# Nanobody mutations against UPF0122 protein PPSC2_09710

Target sequence: MSQENRLEKTNRINRLFDFYEPLLTEKQQMFLKYYFHDDFSLGEIASEFQISRQAVYEHIKRAEQVLEMYEEKLGLLSKHERRIQDLEELNATLYDAFGKVGKPDKDTLQHVQQIVNRLQEL

Starting nanobody, numbered sequentially rather than by an antibody scheme: QVQLVESGGGLVQAGGSLRLSCAASGRTSGIYATGWFRQAPGKEREFVAVVSWDRDRIDYAHSVKGRFTISRDNAKNTVYLQMNSLKPEDTAVYYCAVIDPRLWRGLAAYWGQGTQVTVSS

Folding the sequences together gives this model.
Amino acid sequence: MSQENRLEKTNRINRLFDFYEPLLTEKQQMFLKYYFHDDFSLGEIASEFQISRQAVYEHIKRAEQVLEMYEEKLGLLSKHERRIQDLEELNATLYDAFGKVGKPDKDTLQHVQQIVNRLQEL
Amino acid sequence: QVQLVESGGGLVQAGGSLRLSCAASGRTSGIYATGWFRQAPGKEREFVAVVSWDRDRIDYAHSVKGRFTISRDNAKNTVYLQMNSLKPEDTAVYYCAVIDPRLWRGLAAYWGQGTQVTVSS
């Protein structure tokens, strides 16, 4: 697996963790936070919780699988990210429409309506 | 803001059935999904079933598929879990949670207090 693919997987797990954290157990939250947010080694986490390095690895792996399972079952992160993208596009469209001298044209108003319609369908 | 009351737990023989209820009250606008989770002694809490408002999407954990059925009564703001063909390994505290994906502040989950289900062999 290339270094770029490992970074993409790590970024995905972090996005899943930040979004789905309220559904994780306290234990799952702590292992993921230490490992991904605080950048602790498996050995450092093992020492902190007085368990083996293999047990730490297994806890982290299972927590990652739980995050992926929630996204598989709920699809809520993908919906959330799409909604944020649509809002950013709406904001840019409104800035262009009202940051320029003149009246809003028909194409700008239609684009705003399309973005609103997409947000309402989510 | 949302209050959840679980009920319907108890002791039952293997092969038996129970029906759990999760009644929601208070601020229920914005709730996207209601799920059932369970925690057996010495284990992490795990997903059991979910029903979403979006076209009544329903999903189950593999271990309960075919035996458990989740359903929703919108008039009562209540979600049910019908548990059939119960096994001793289904013994756990069962929790309901409502899931609000909140657009600006990220996902919120509101948990019930849990109801004990014990399946004797």

None of these binders has been made or tested; all structures and binding effects are predictions.

## V50→W, D59→E

With V50→W and D59→E, predicted association is strongly disfavored relative to the starting design. In CDR2, V50 originally packs against target L74, and D59 forms a salt bridge with target K73. The mutant has no reliable pose, but tryptophan may be too bulky here, or glutamate too long.

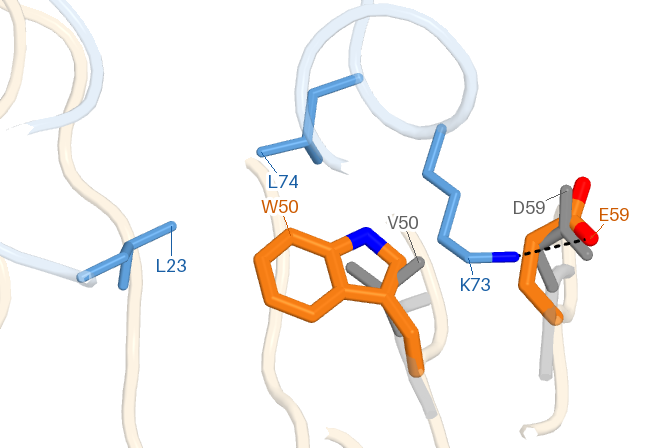
V50→W and D59→E beside target L23, K73 and L74, with old side chains gray, new ones orange and target residues blue. Throughout, dashed lines are the polar contacts of just the one model drawn; the text counts only contacts that most of the models share.

## R57→W, D59→W, R102→D, L103→W

Modeling suggests that R57→W, D59→W, R102→D and L103→W cost much affinity. No dependable pose emerges. Tryptophans cannot reproduce D59's salt bridge and may disrupt R57's hydrogen bond to the target E72 backbone, though no single mutation can be blamed.

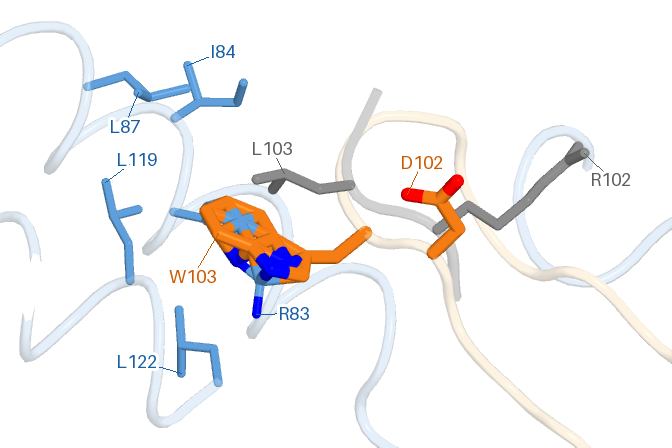
L103→W and R102→D near target R83, I84 and L87.

## Y32→E, P101→V

With Y32→E and P101→V in place, predicted binding rises. In CDR1, tyrosine's hydrogen bond to target K79 gives way to glutamate salt bridges with K79 and R83, while packing on L76 persists. In CDR3, valine meets target F19 and H80, where proline met L76. Charge pairing and new packing may both help, and this becomes the working design.

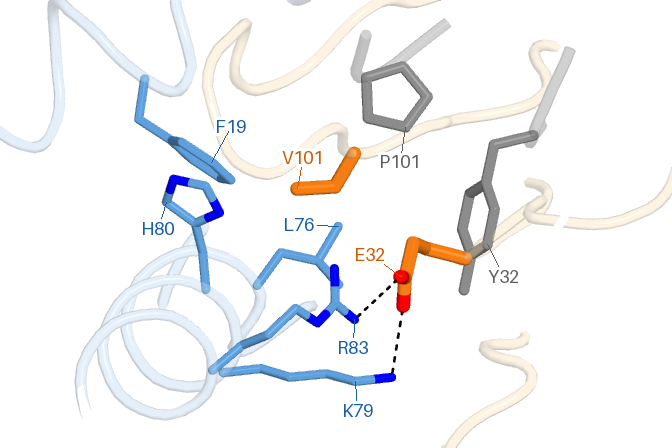
Y32→E and P101→V with target F19, K79, H80 and R83.

## G30→P, A33→I, L103→F, L107→I

Once G30→P, A33→I, L103→F and L107→I are made, the modeled interaction weakens. I33 adds packing on target L74 and L76, and F103 reaches target L119 and L122. However, binder E32 loses its salt bridges, which may outweigh these hydrophobic gains.

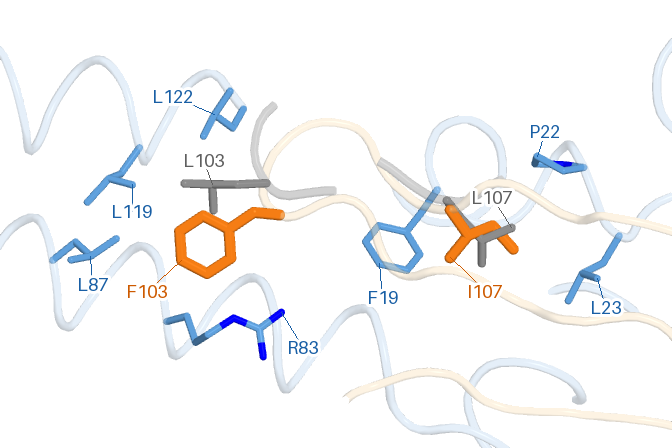
L103→F and L107→I near target F19, L23, R83 and L87, with the old binder laid onto the new pose.

## S52→L, D54→E

For the binder carrying S52→L and D54→E, predicted association is favored over the working design. Leucine packs on target L74, where serine had no lasting contact. Glutamate's extra length plausibly explains its salt bridge to target K79, which aspartate only grazed in the working design. Both mutations are kept.

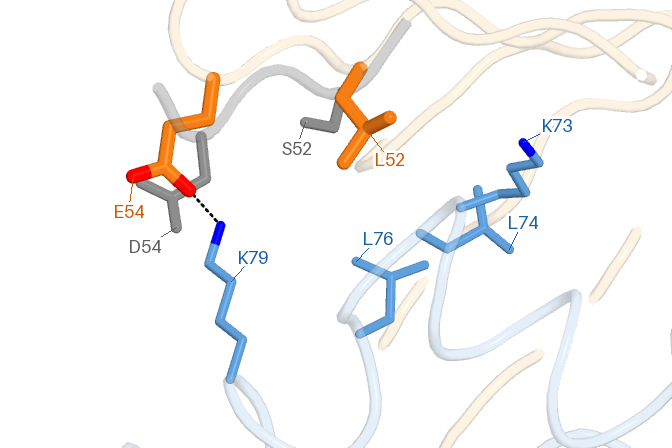
S52→L and D54→E beside target L74 and K79.

## E32→K, V50→L, E54→K, L103→V

Modeling suggests that E32→K, V50→L, E54→K and L103→V reduce affinity. The lysines forfeit the salt bridges to target K79 and R83 and probably face repulsion from that basic patch. V103 also falls short of target L87.

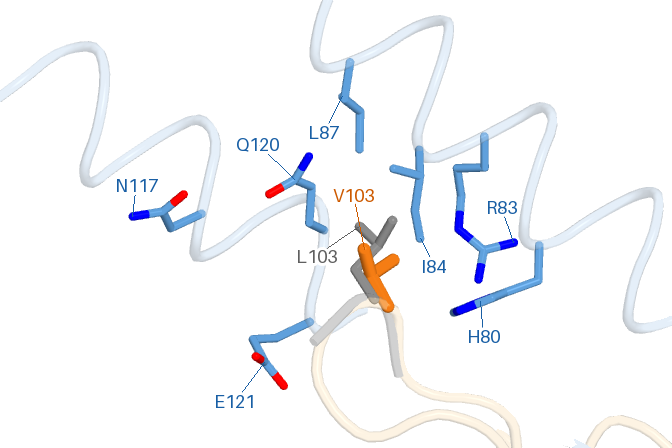
L103→V near target H80, R83, I84 and L87.

## R102→Y, L103→I

With R102→Y and L103→I in place, predicted binding stays about level. Position 102 only brushes target H80 either way, and isoleucine preserves leucine's packing on target R83 and L87. The working design is unchanged.

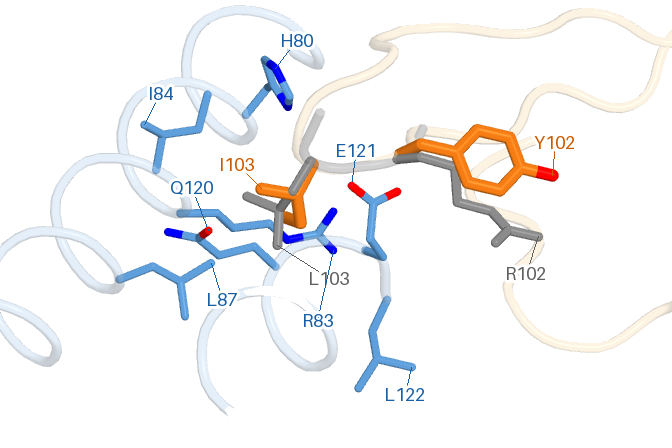
R102→Y and L103→I near target H80, R83 and L87.

## R102→Y, W104→R

Once R102→Y and W104→R are made, the modeled interaction is roughly preserved. Two previously marginal positions gain contacts: Y102 with target L122, and R104 with target E121 and the Q120 backbone. These contacts at the chain's end seem to add little, and neither mutation is kept.

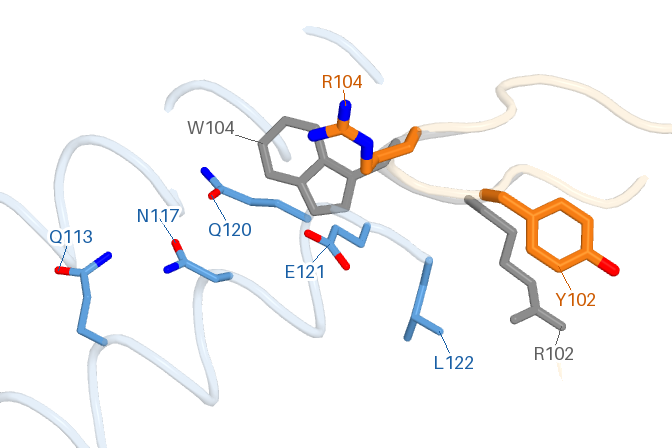
R102→Y and W104→R beside target Q120, E121 and L122.

## V50→I, L52→V, I99→L, L103→D

With V50→I, L52→V, I99→L and L103→D, predicted association is disfavored relative to the working design. Positions 50 and 52 still meet target L74, and L99 extends its packing. Aspartate, however, abandons leucine's contacts with target R83, L87 and Q113, suggesting that position 103 prefers a nonpolar side chain despite the nearby arginine.

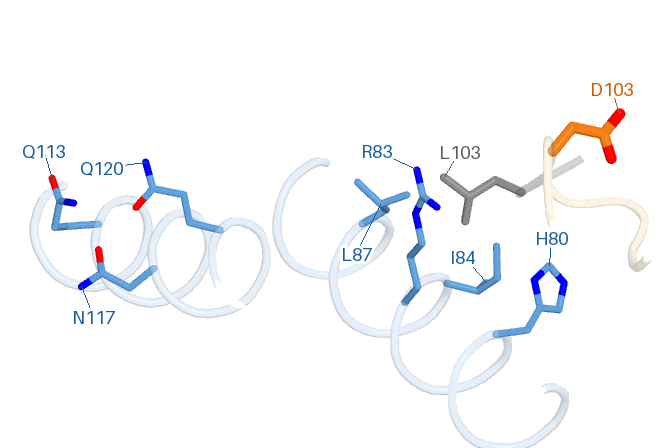
L103→D near target H80, R83, L87 and Q113.

## L103→I, W104→R

Modeling suggests that L103→I and W104→R leave affinity about the same. Isoleucine again covers target R83 and L87. R104 makes no lasting contact, but tryptophan only skimmed target N117, so little is lost. The working design stands.

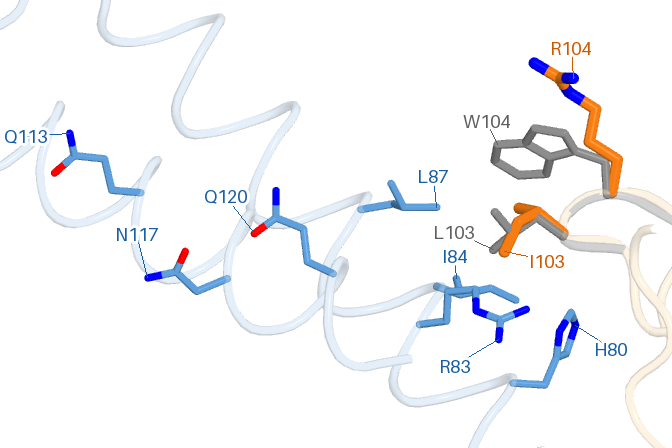
L103→I and W104→R near target R83, L87 and N117.

## V50→I, L52→I, D59→S, L107→I

With V50→I, L52→I, D59→S and L107→I in place, predicted binding falls. The isoleucines keep their predecessors' packing partners. Serine still touches target K73 but cannot form aspartate's salt bridge, one plausible cause of the decline.

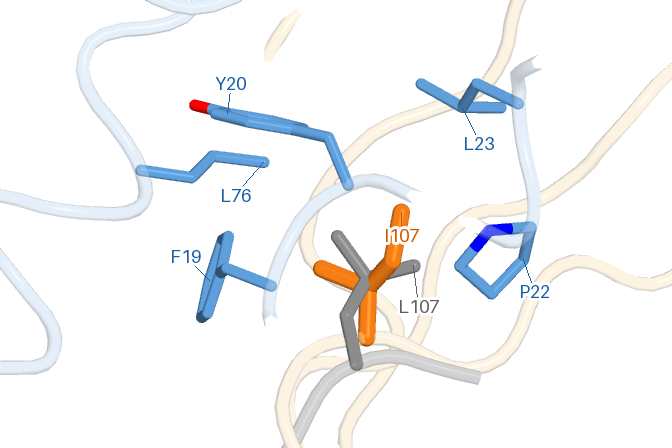
L107→I beside target F19, Y20, P22 and L23.

## L103→I, L107→I

Once L103→I and L107→I are made, the modeled interaction is undermined. I107 still packs on target F19, Y20, P22 and L23, though binder R45 loses its packing on target T25. The contacts offer little explanation. Since earlier mutants tolerate L103→I, suspicion falls on isoleucine's branching near the backbone at 107.

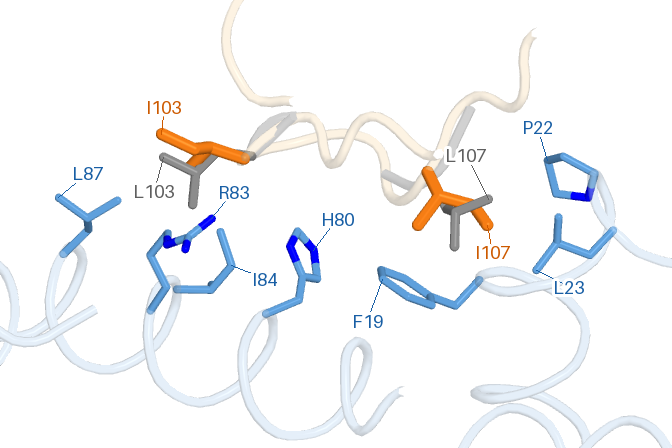
L103→I and L107→I with target F19, L23, R83 and L87.

## S29→G, R57→K, D59→Y, L107→P

With S29→G, R57→K, D59→Y and L107→P, predicted association is heavily disfavored, and the pose is uncertain. Tyrosine removes the charge that paired with target K73, and proline may distort CDR3 where leucine rested against target F19 and L23.

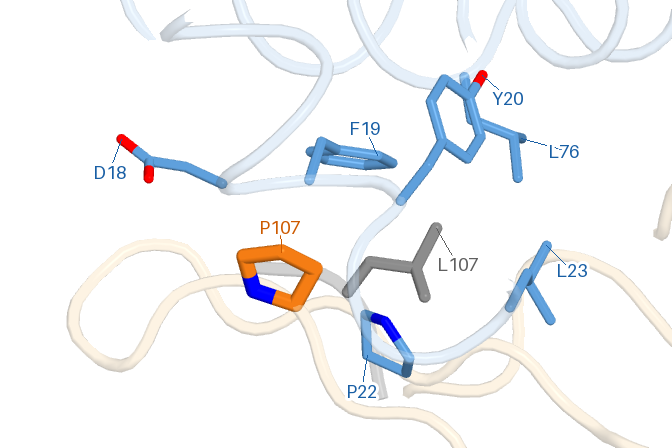
L107→P near target F19, Y20, P22 and L23.

## E32→Q, A109→F

Modeling suggests a large loss of affinity upon E32→Q and A109→F. The mutant cannot be placed reliably. Glutamine lacks the charge for salt bridges with target K79 and R83, and phenylalanine may crowd target P22, where alanine fitted.

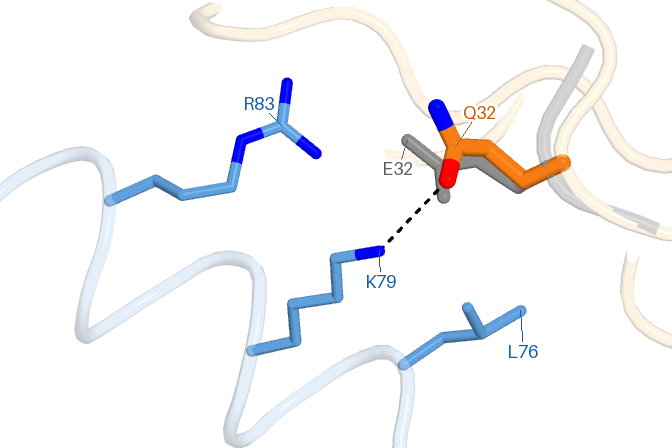
E32→Q beside target L76, K79 and R83.

## E32→R, L103→Y, G106→S, L107→G

With E32→R, L103→Y, G106→S and L107→G in place, predicted binding falls sharply, leaving no trustworthy pose. Arginine likely repels target K79 and R83, while glycine removes the side chain that covered the target's hydrophobic patch around F19 and L23.

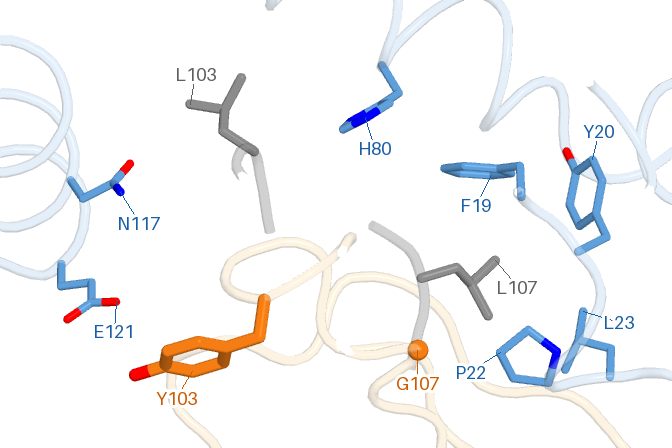
L103→Y and L107→G near target F19, L23 and H80, with the mutant laid onto the earlier design's pose.

## W53→H, D100→K, R102→Y, L103→I

Once W53→H, D100→K, R102→Y and L103→I are made, the modeled interaction strengthens, and this becomes the working design. I103 packs on target R83 and I84, while Y102 only grazes H80. That pair alone was neutral, which points to W53→H, D100→K or the combination. Positions 53 and 100 make no lasting target contact before or after, so any benefit is presumably indirect.

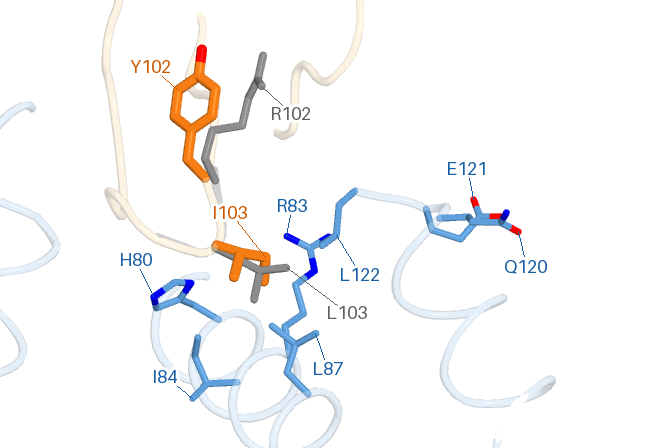
R102→Y and L103→I near target H80, R83 and I84.

## I103→L, A109→E

For the binder carrying I103→L and A109→E, predicted association is disfavored relative to the working design. Position 103 trades target R83 for L87, and binder W111 loses contact with target L23. Leucine served well at 103 earlier, so the likelier cause is glutamate's charge and size against nonpolar target P22.

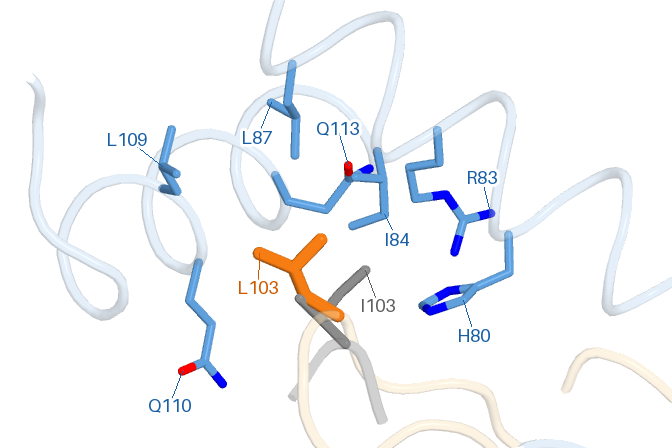
I103→L beside target R83, I84 and L87.

## W104→L, G106→T

Modeling suggests that W104→L and G106→T lower affinity. Threonine adds a hydrogen bond to the target D18 backbone and packs on F19, which glycine only skirted. Leucine loses the contact that tryptophan makes with target L87 in the working design. That loss, or reduced loop flexibility without glycine, may outweigh the additions.

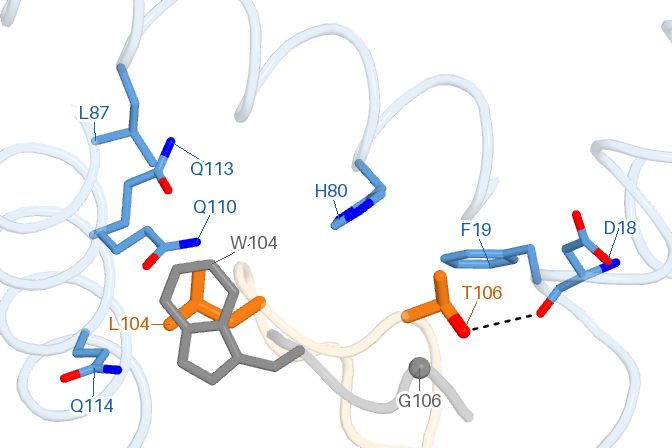
W104→L and G106→T near target D18, F19 and L87.

## The resulting design

The best design carries Y32→E, S52→L, W53→H, D54→E, D100→K, P101→V, R102→Y and L103→I. It is predicted to bind far better than the starting nanobody, with a confidently modeled interface.

Final sequence: QVQLVESGGGLVQAGGSLRLSCAASGRTSGIEATGWFRQAPGKEREFVAVVLHERDRIDYAHSVKGRFTISRDNAKNTVYLQMNSLKPEDTAVYYCAVIKVYIWRGLAAYWGQGTQVTVSS

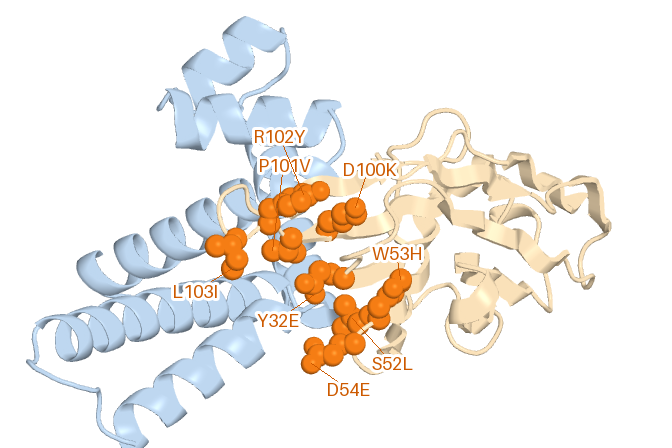
The final complex, with the target pale blue, the binder pale orange and side chains that differ from the start as orange spheres.

## What this target wants from a binder

The predictions favor acidic side chains facing the target's basic residues: E32 at K79 and R83, E54 at K79, and D59 at K73. They also favor moderately sized hydrophobic residues: V50 and L52 on target L74, V101 on F19 and H80, isoleucine or leucine at 103 near R83, and L107 across F19, Y20, P22 and L23. Binder F37, E44, R45, F47 and W111 supply framework contacts, while position 102 accepts arginine or tyrosine.

The predictions argue against removing or reversing those acidic charges, making position 103 acidic, replacing L107, or enlarging A109 against target P22. Because every mutant combines mutations, these preferences remain inferences, and extra contacts alone do not ensure better predicted binding.